Mutating a nanobody against phosphoglycolate phosphatase

A proline in a surface loop of the target, phosphoglycolate phosphatase from Rhodobacterales, was the landmark of this binding site. It lay between a leucine and a glutamate, close to a helix rich in alanine. The binder was a nanobody, a single antibody domain with three variable loops, CDR1, CDR2 and CDR3, on a supporting framework. Every structure and binding outcome described here came from computational prediction, and none was measured.

The target sequence was: MSGALVFDLDGTLVDSAPDLHAAANRMLADVGAMPLTLQRLTSFIGHGIPNLVRLVMEDRGIPASRSAEMNAAMLTHYTASPATLTRPYGHVPETLAALKAGGYRLGVCTNKLRAPSISILEALDLLRFFDVVIGGDSLPEKKPDPAPLQAAFAALAAPRLLYIGDSEVDAETARRADVPFALYAHGYRKTPAEELPHLFVFEDFLSLPGRIDAMKADMPS

The starting nanobody was: QVQLVESGGGLVQPGGSLRLSCAASRSGSRFIYAGWYRQAPGKERESVASHASDGTTNYADSVKGRFTISRDNAKNTVYLQMNSLKPEDTAVYYCTTLSNVTEKASWGQGTQVTVSS

Here is the predicted structure of the unmutated complex.
Amino acid sequence: MSGALVFDLDGTLVDSAPDLHAAANRMLADVGAMPLTLQRLTSFIGHGIPNLVRLVMEDRGIPASRSAEMNAAMLTHYTASPATLTRPYGHVPETLAALKAGGYRLGVCTNKLRAPSISILEALDLLRFFDVVIGGDSLPEKKPDPAPLQAAFAALAAPRLLYIGDSEVDAETARRADVPFALYAHGYRKTPAEELPHLFVFEDFLSLPGRIDAMKADMPS
Amino acid sequence: QVQLVESGGGLVQPGGSLRLSCAASRSGSRFIYAGWYRQAPGKERESVASHASDGTTNYADSVKGRFTISRDNAKNTVYLQMNSLKPEDTAVYYCTTLSNVTEKASWGQGTQVTVSS
Repeated sequence: MSGALVFDLDGTLVDSAPDLHAAANRMLADVGAMPLTLQRLTSFIGHGIPNLVRLVMEDRGIPASRSAEMNAAMLTHYTASPATLTRPYGHVPETLAALKAGGYRLGVCTNKLRAPSISILEALDLLRFFDVVIGGDSLPEKKPDPAPLQAAFAALAAPRLLYIGDSEVDAETARRADVPFALYAHGYRKTPAEELPHLFVFEDFLSLPGRIDAMKADMPS
Repeated sequence: QVQLVESGGGLVQPGGSLRLSCAASRSGSRFIYAGWYRQAPGKERESVASHASDGTTNYADSVKGRFTISRDNAKNTVYLQMNSLKPEDTAVYYCTTLSNVTEKASWGQGTQVTVSS
């Protein structure tokens, strides 16, 4: 048994910011507010749609009393088109195939709702690699609570080898779950990589299988 | 699809103990994750304790050393042993389980715990 590997979705496997941006700007248009830039919206990704909507509302000065209305609109707009502009990061499909061929069990742990996560993975022909998808609504807890990651590993029923993610939320989740963490350099992180706990940082998914092999060679038995 | 039934709540004095149970209605179901949660009046629901099928457990800081989560696989039941109870533990306690990786976790109806002199 080669072990279990769990991945974050947004900012790790896929660049989903363009679709979230389009949905958020449709939500803003519904209430006559000015649109956000892609860069500004991207800075709000990581803790799920309710948190993203809260930050958008604060940024645009929309009263908190409208939170339920705005969340409903965002969810409607995003779930109607979650996979139109979203693309895998470079070499993700090839890397997932190589890891499966190497005997690893693969899972996803994301704060994104499960249904749109599945839709994105299906549309991009990535779903077939994963034995479990834990979404933001799969459990009451969301990352950085360790529970979603622990559930993902439990479902894979293999040694808990590595969590792969791109952000502060992922690093803290891995720390709380006591799981080794690999940091993908190019997602939505705002904090310098050296300030986040990680086993290693990688920039190219093609390098990931070799980094995992090296990590395993150094592990005590 | 899976129905959960919490039981074991009640009125207890500070320092007392209670044992909560959470039983799944469908026999043969195995959970990959189970948790106990609580909600006090006017507060948000919060995690209390959790147990993954690989043996991993977690506890809220406020209950560490006082509460113990366990399970009985033969009975498909999850327990919460609550010792040294305090008035701030007063809440409705809910369990949830995740037994199907394709669906959301199931919720029970809750059981009231009241800690009062």

Residues are numbered sequentially along each chain, without an antibody numbering scheme. In the starting model, that proline, Pro140, was met by the binder's Tyr37, Thr96 and Trp107. The binder's Tyr33 and Leu98 rested against target Leu139, and its Lys104 formed a salt bridge with target Asp137. Along the target helix, binder Ile32 touched Ala155, Tyr33 reached Ala147 and Ala151, and Asn58 hydrogen-bonded to Gln150.

The first round changed serine 53 to valine in CDR2, and the variant was predicted to bind far less tightly than the starting design. The serine had only grazed target Ala154, and with valine the binder could not be placed reliably. Valine trades a hydroxyl for a branched, nonpolar group, which may have been awkward so near the helix, though the faint original contact did little to explain so large a loss. The starting design stayed.

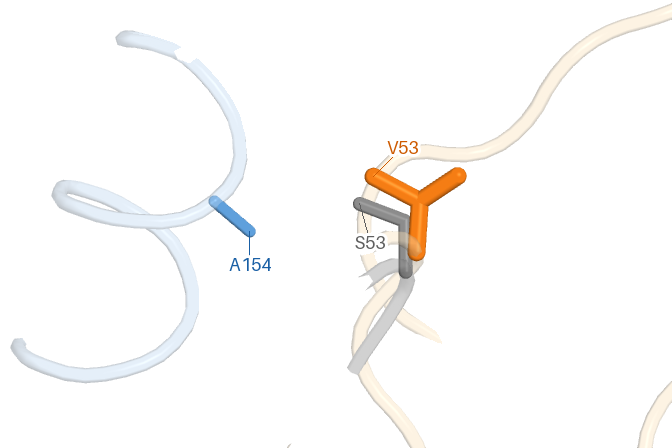
Serine 53 to valine beside target Ala154, with the old side chain in gray, the new one in orange and the target in blue. Throughout, dashed lines are the polar contacts of just the one model drawn; the text follows the consensus of the predictions, so the two can differ.

The second round combined alanine 52 to phenylalanine in CDR2 with asparagine 100 to arginine in CDR3. Swapped into the starting design, the pair greatly boosted predicted binding. Ala52 had just brushed target Ala154, whereas Phe52 lay across Ala147, Gln150 and Ala151. Alanines leave a helix with a low, nonpolar surface that a flat ring can cover well. Asn100 had made no lasting contact, while Arg100 hydrogen-bonded to the backbone of target Ala155.

Nearby, binder Ser53 gained a hydrogen bond to the backbone of target Ala154, and binder Asp54 settled against the same residue. The binder's Tyr33 gave up Ala147 and Ala151, and its Ser47 lost a hydrogen bond to target Glu141. This round alone could not divide the credit between the mutations. Both were carried forward in what became the best design so far.

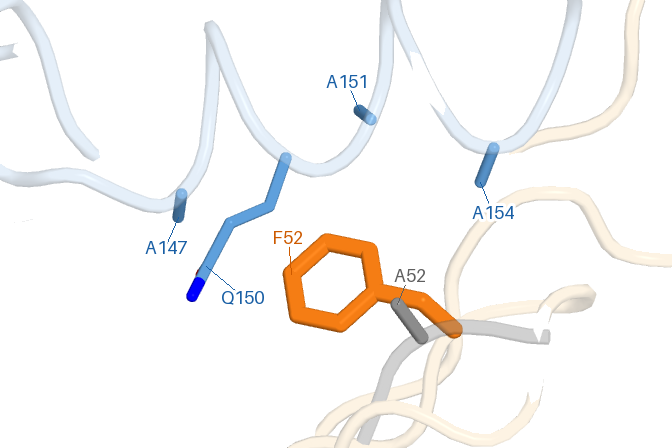
Alanine 52 to phenylalanine, with target Ala147, Gln150, Ala151 and Ala154.

The third round changed isoleucine 32 to valine in CDR1 and phenylalanine 52 to glutamate. In comparison to the best design so far, this binder showed a large loss of predicted affinity. Ile32 had touched target Ala151 and Ala155, next to the patch under Phe52, and the variant had no dependable binding position. One mutation shortened a nonpolar side chain and the other brought a charge to a largely nonpolar surface. Either could have contributed, and neither was kept.

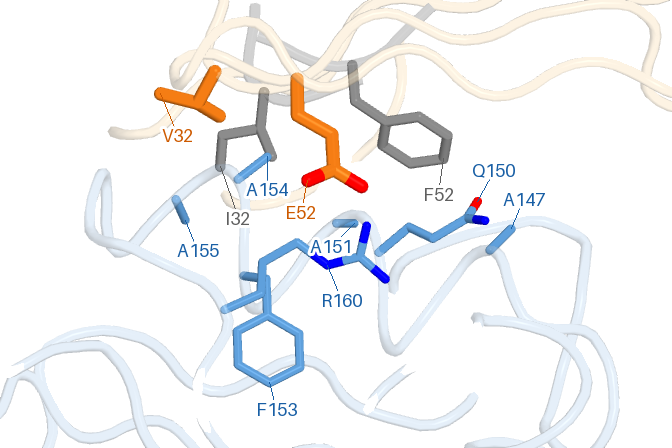
Phenylalanine 52 to glutamate and isoleucine 32 to valine, with target residues including Ala147, Gln150, Ala151 and Ala155.

Next came phenylalanine 52 to serine alone, a variant expected to bind much less tightly than the best design so far. Where the ring had covered target Ala147, Gln150 and Ala151, serine only skimmed Gln150 and Ala154. Binder Tyr33 returned to Ala147 and Ala151, but that evidently did not compensate. Since Arg100 was still present, the result suggested that nonpolar bulk at position 52 mattered in its own right. Phenylalanine stayed.

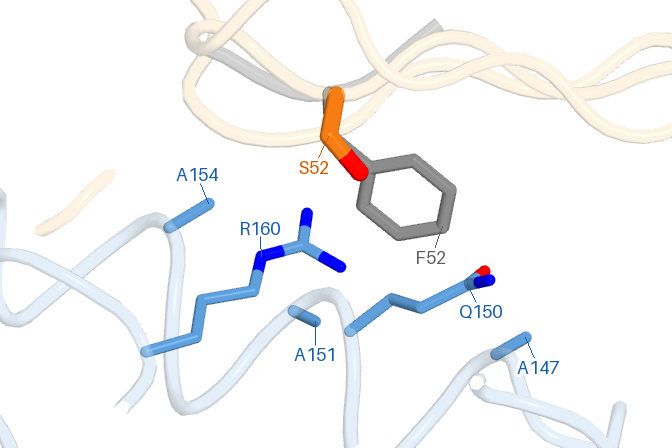
Phenylalanine 52 to serine, with target residues including Ala147, Gln150, Ala151 and Ala154.

The fifth round paired tyrosine 33 to serine with phenylalanine 52 to glycine. Put into the best design so far, they severely impaired modelled binding. Tyr33 had rested on target Leu139 and Phe52 on the helix, and without the two rings no trustworthy complex emerged. Losing so much nonpolar surface was a plausible cause, but the tyrosine's share could not be separated out. Both mutations were dropped.

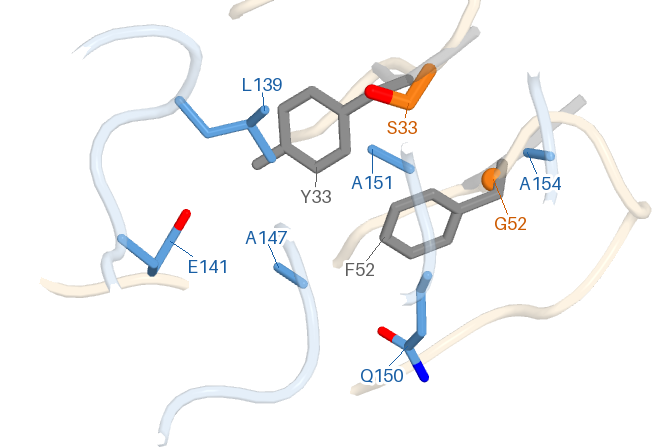
Phenylalanine 52 to glycine and tyrosine 33 to serine, laid onto the earlier design's pose, with target residues including Leu139, Ala147, Gln150 and Ala151.

With threonine 56 to serine in CDR2, the binder showed essentially no change in predicted affinity relative to the best design so far. The threonine had made only glancing contact with target Gln150, and serine made none that persisted. Elsewhere, binder Arg100 came to lie against target Ala155, while binder Asp54 slipped off Ala154. The threonine's methyl group apparently contributed little, and the design was left as it was.

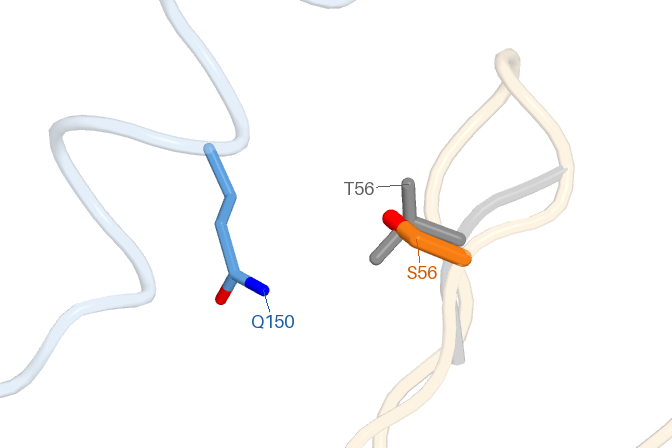
Threonine 56 to serine, with target Gln150.

The seventh round changed asparagine 58 to histidine, also in CDR2, and the variant was predicted to bind less tightly than the best design so far. Asparagine had hydrogen-bonded to target Gln150. Histidine kept such a bond and also pressed against the glutamine, so the contacts did not explain the decline. Perhaps the compact amide suited this partner better than a ring did. Asn58 was retained.

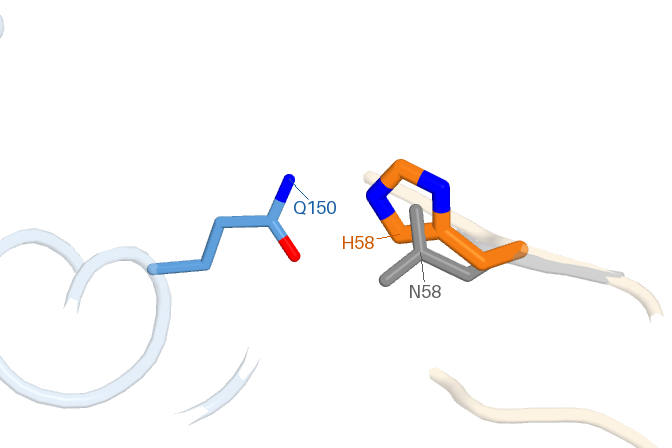
Asparagine 58 to histidine, with target Gln150.

Serine 99 to glycine followed, in CDR3. Swapped into the best design so far, it boosted predicted binding. Neither residue made a persistent contact with the target, so there was no direct explanation at the interface. Glycine permits backbone angles that other residues find costly, and it may have eased the loop's shape beside binder Leu98 and Arg100. The mutation was carried forward.

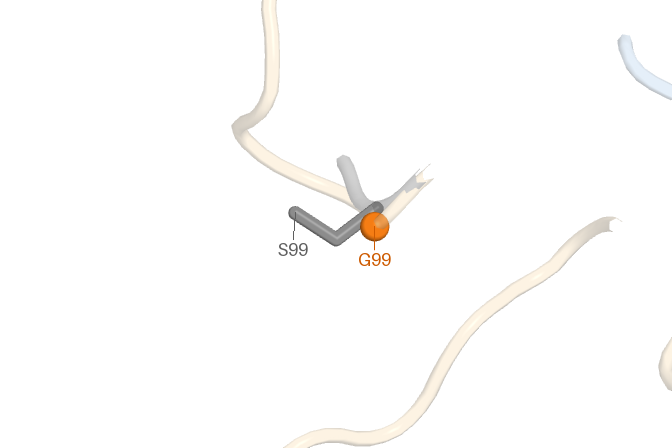
Serine 99 to glycine, with no target residue close enough to be drawn.

The ninth round changed threonine 102 to aspartate in the same loop. Compared with the best design so far, this binder showed a gain in computed affinity. Thr102 had by then no stable contact, while Asp102 came marginally within reach of target Arg114, and binder Lys104 gained a contact with target Ser138. Attraction between the acid and the arginine might have helped, although no salt bridge was seen. Asp102 joined the design.

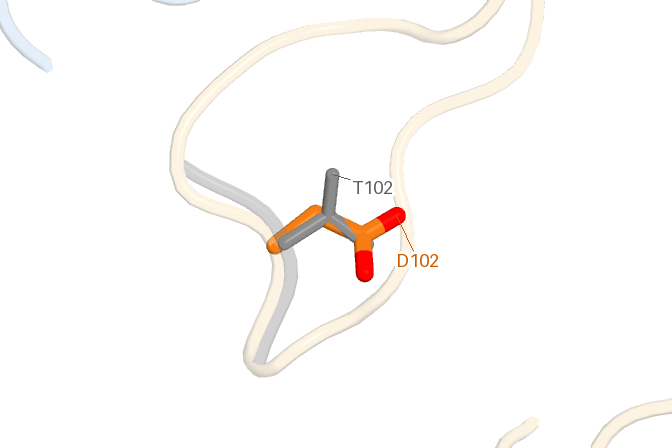
Threonine 102 to aspartate, with no target residue near enough to appear.

The tenth round combined serine 53 to threonine with aspartate 54 to lysine, giving a variant expected to bind far less tightly than the best design so far. Ser53 had hydrogen-bonded to the backbone of target Ala154, and Asp54 had leaned on that residue. Thr53 only grazed it and Lys54 made no lasting contact, while binder Ile32 gained a contact with it. Threonine is branched like the valine tried earlier, so position 53 may have lacked room for branching, but the charge reversal at 54 could also have been responsible. Neither mutation was kept.

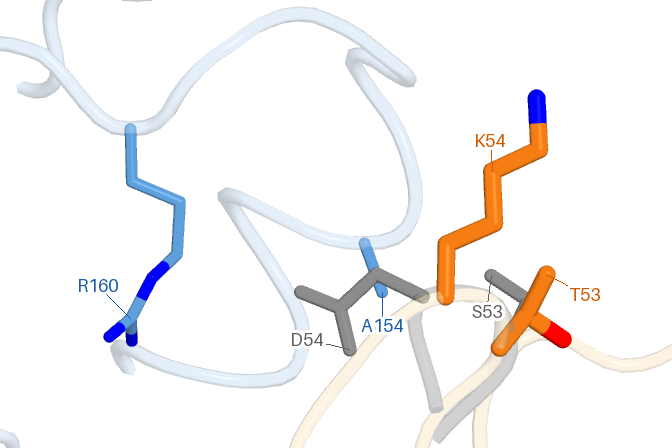
Aspartate 54 to lysine and serine 53 to threonine, with target Ala154 and Arg160.

The eleventh round made two mutations, threonine 56 to isoleucine and arginine 100 to asparagine. Introduced into the best design so far, they left predicted binding about the same. Ile56 reached target Arg160 in place of the threonine's faint contact with Gln150, while Asn100 lost the arginine's contact with target Ala155. A gain and a loss may have cancelled, or both positions may have mattered little. Either way, Arg100 did not seem indispensable. The design remained unchanged.

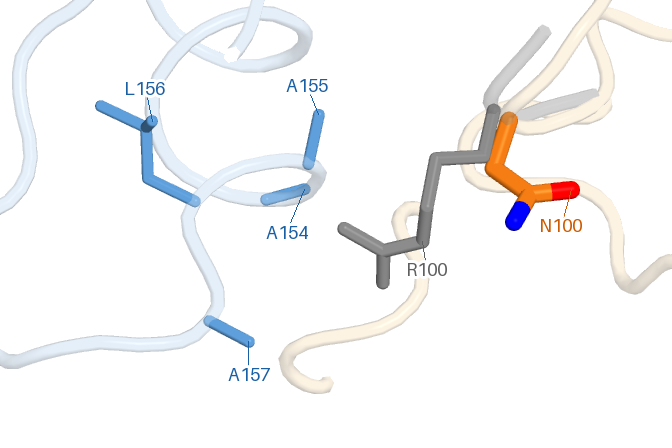
Arginine 100 to asparagine, with target Ala154, Ala155, Leu156 and Ala157.

Phenylalanine 52 to glutamate was then tried alone. Against the best design so far, this binder showed a large loss of predicted affinity. The ring's contacts with target Ala147, Gln150 and Ala151 gave way to a complex that could not be modelled with confidence. A carboxylate is costly to take out of water, and alanines offer it nothing in return. Glutamate was thus damaging without the accompanying valine of the third round, and it was discarded.

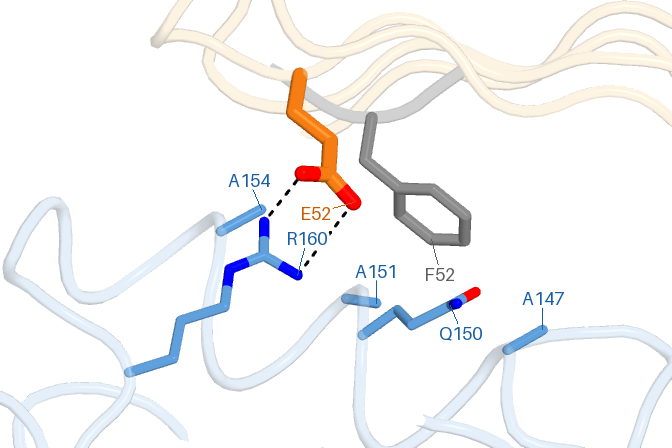
Phenylalanine 52 to glutamate, with target residues including Ala147, Gln150 and Ala151.

The thirteenth round changed lysine 104 to tyrosine in CDR3, and the variant was predicted to bind less tightly than the best design so far. Lysine had lain against target Ser138, whereas tyrosine lay against Asp137, and binder Ser53 lost its hydrogen bond to Ala154. Removing a positive charge near an aspartate was a possible cause, though the starting model's salt bridge was no longer a regular contact. Lysine stayed.

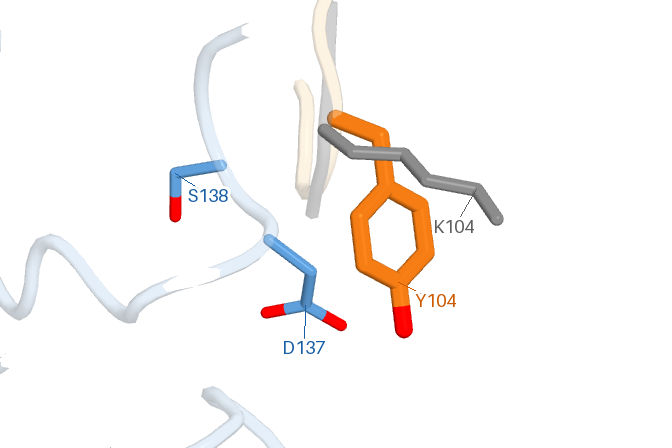
Lysine 104 to tyrosine, with target Asp137 and Ser138.

Phenylalanine 52 to methionine, swapped into the best design so far, did not appreciably alter modelled binding. Methionine covered the same target residues, Ala147, Gln150 and Ala151. Binder Tyr33 gained contacts with target Pro140 and Glu141, including a hydrogen bond to the latter, while binder Ser53 lost its bond to Ala154. Set beside serine and glutamate, this implied that the patch needed a sizeable nonpolar side chain, not necessarily an aromatic one. With nothing gained overall, Phe52 remained.

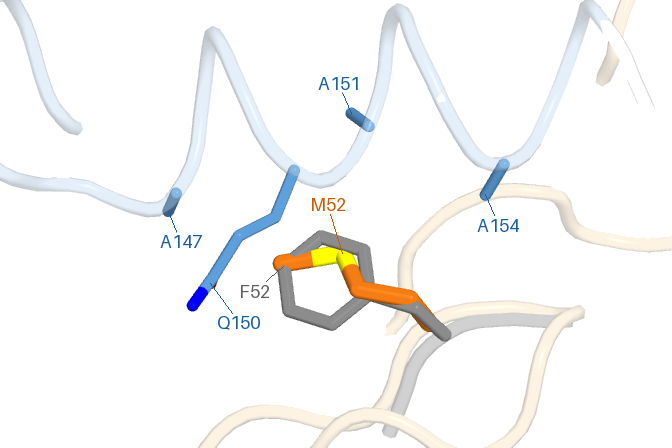
Phenylalanine 52 to methionine, with target Ala147, Gln150, Ala151 and Ala154.

With lysine 104 to leucine, the binder showed a loss of predicted affinity in comparison to the best design so far. Like tyrosine, leucine touched target Asp137 instead of Ser138. This time the Ser53 hydrogen bond survived, which pointed toward a local cause, plausibly an uncharged side chain beside an acid. The mutation was not kept.

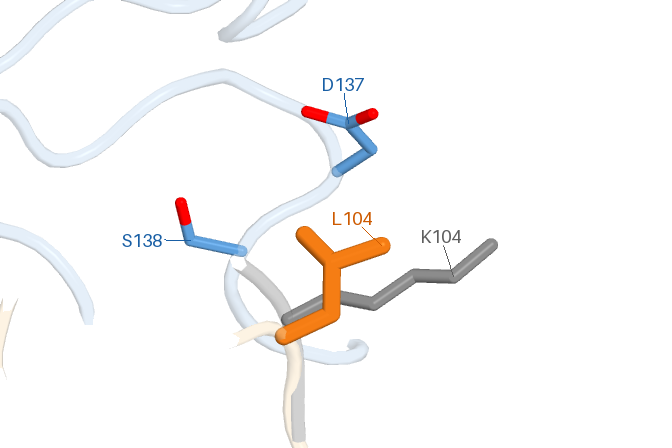
Lysine 104 to leucine, with target Asp137 and Ser138.

The sixteenth round paired asparagine 58 to alanine with lysine 104 to glutamine, and the variant was expected to bind less tightly than the best design so far. Ala58 could not make the asparagine's hydrogen bond to target Gln150, and Gln104 exchanged the lysine's contact with target Ser138 for one with Asp137. The result agreed with the earlier mutations at both positions, but could not be assigned to either. Both were dropped.

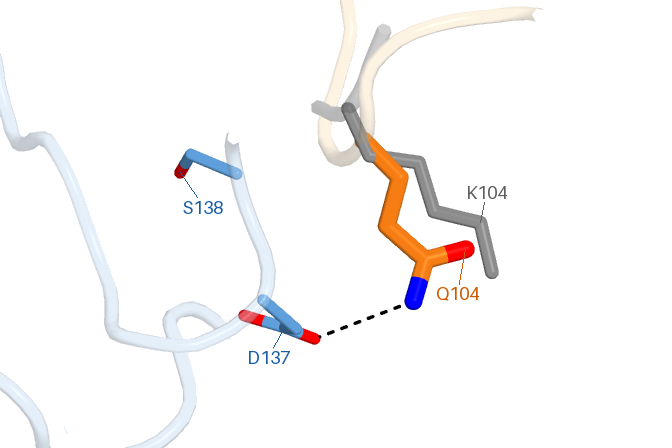
Lysine 104 to glutamine, with target Asp137 and Ser138.

The best design overall was the one from the ninth round, carrying alanine 52 to phenylalanine, serine 99 to glycine, asparagine 100 to arginine and threonine 102 to aspartate. It was predicted to bind far better than the starting nanobody, with a confidently modelled interface.

Its sequence was: QVQLVESGGGLVQPGGSLRLSCAASRSGSRFIYAGWYRQAPGKERESVASHFSDGTTNYADSVKGRFTISRDNAKNTVYLQMNSLKPEDTAVYYCTTLGRVDEKASWGQGTQVTVSS

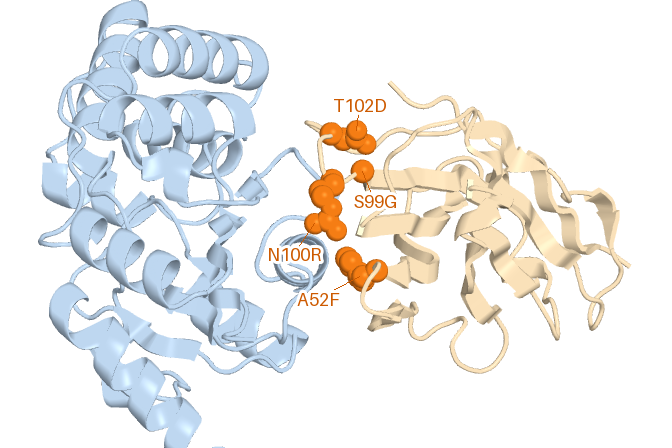
The whole final complex, with the target in pale blue, the binder in pale orange and the side chains that differ from the start as orange spheres.

Taken together, the predictions favored a binder that held both the target's helix and its proline loop. On the helix, the clearest preference was for a large nonpolar side chain at binder position 52, phenylalanine or methionine, over target Ala147, Gln150 and Ala151. Around it they favored a small serine at 53, able to bond to the backbone of Ala154, and asparagine at 58 facing Gln150. Binder Ile32 and Asp54 also touched the helix but were never mutated alone, while position 56, and perhaps 100, appeared more forgiving.

On the loop, binder Tyr33 and Leu98 covered target Leu139, Tyr37 and Trp107 met Pro140, Tyr37 hydrogen-bonded to Glu141, and Ala105 bonded backbone to backbone with Ser138. These contacts persisted from start to finish, though none was tested individually. In CDR3 the predictions favored glycine at 99, aspartate at 102 near target Arg114, and lysine at 104 near Asp137 and Ser138. They weighed against small or acidic residues at 52, branching at 53, histidine at 58 and uncharged replacements for Lys104.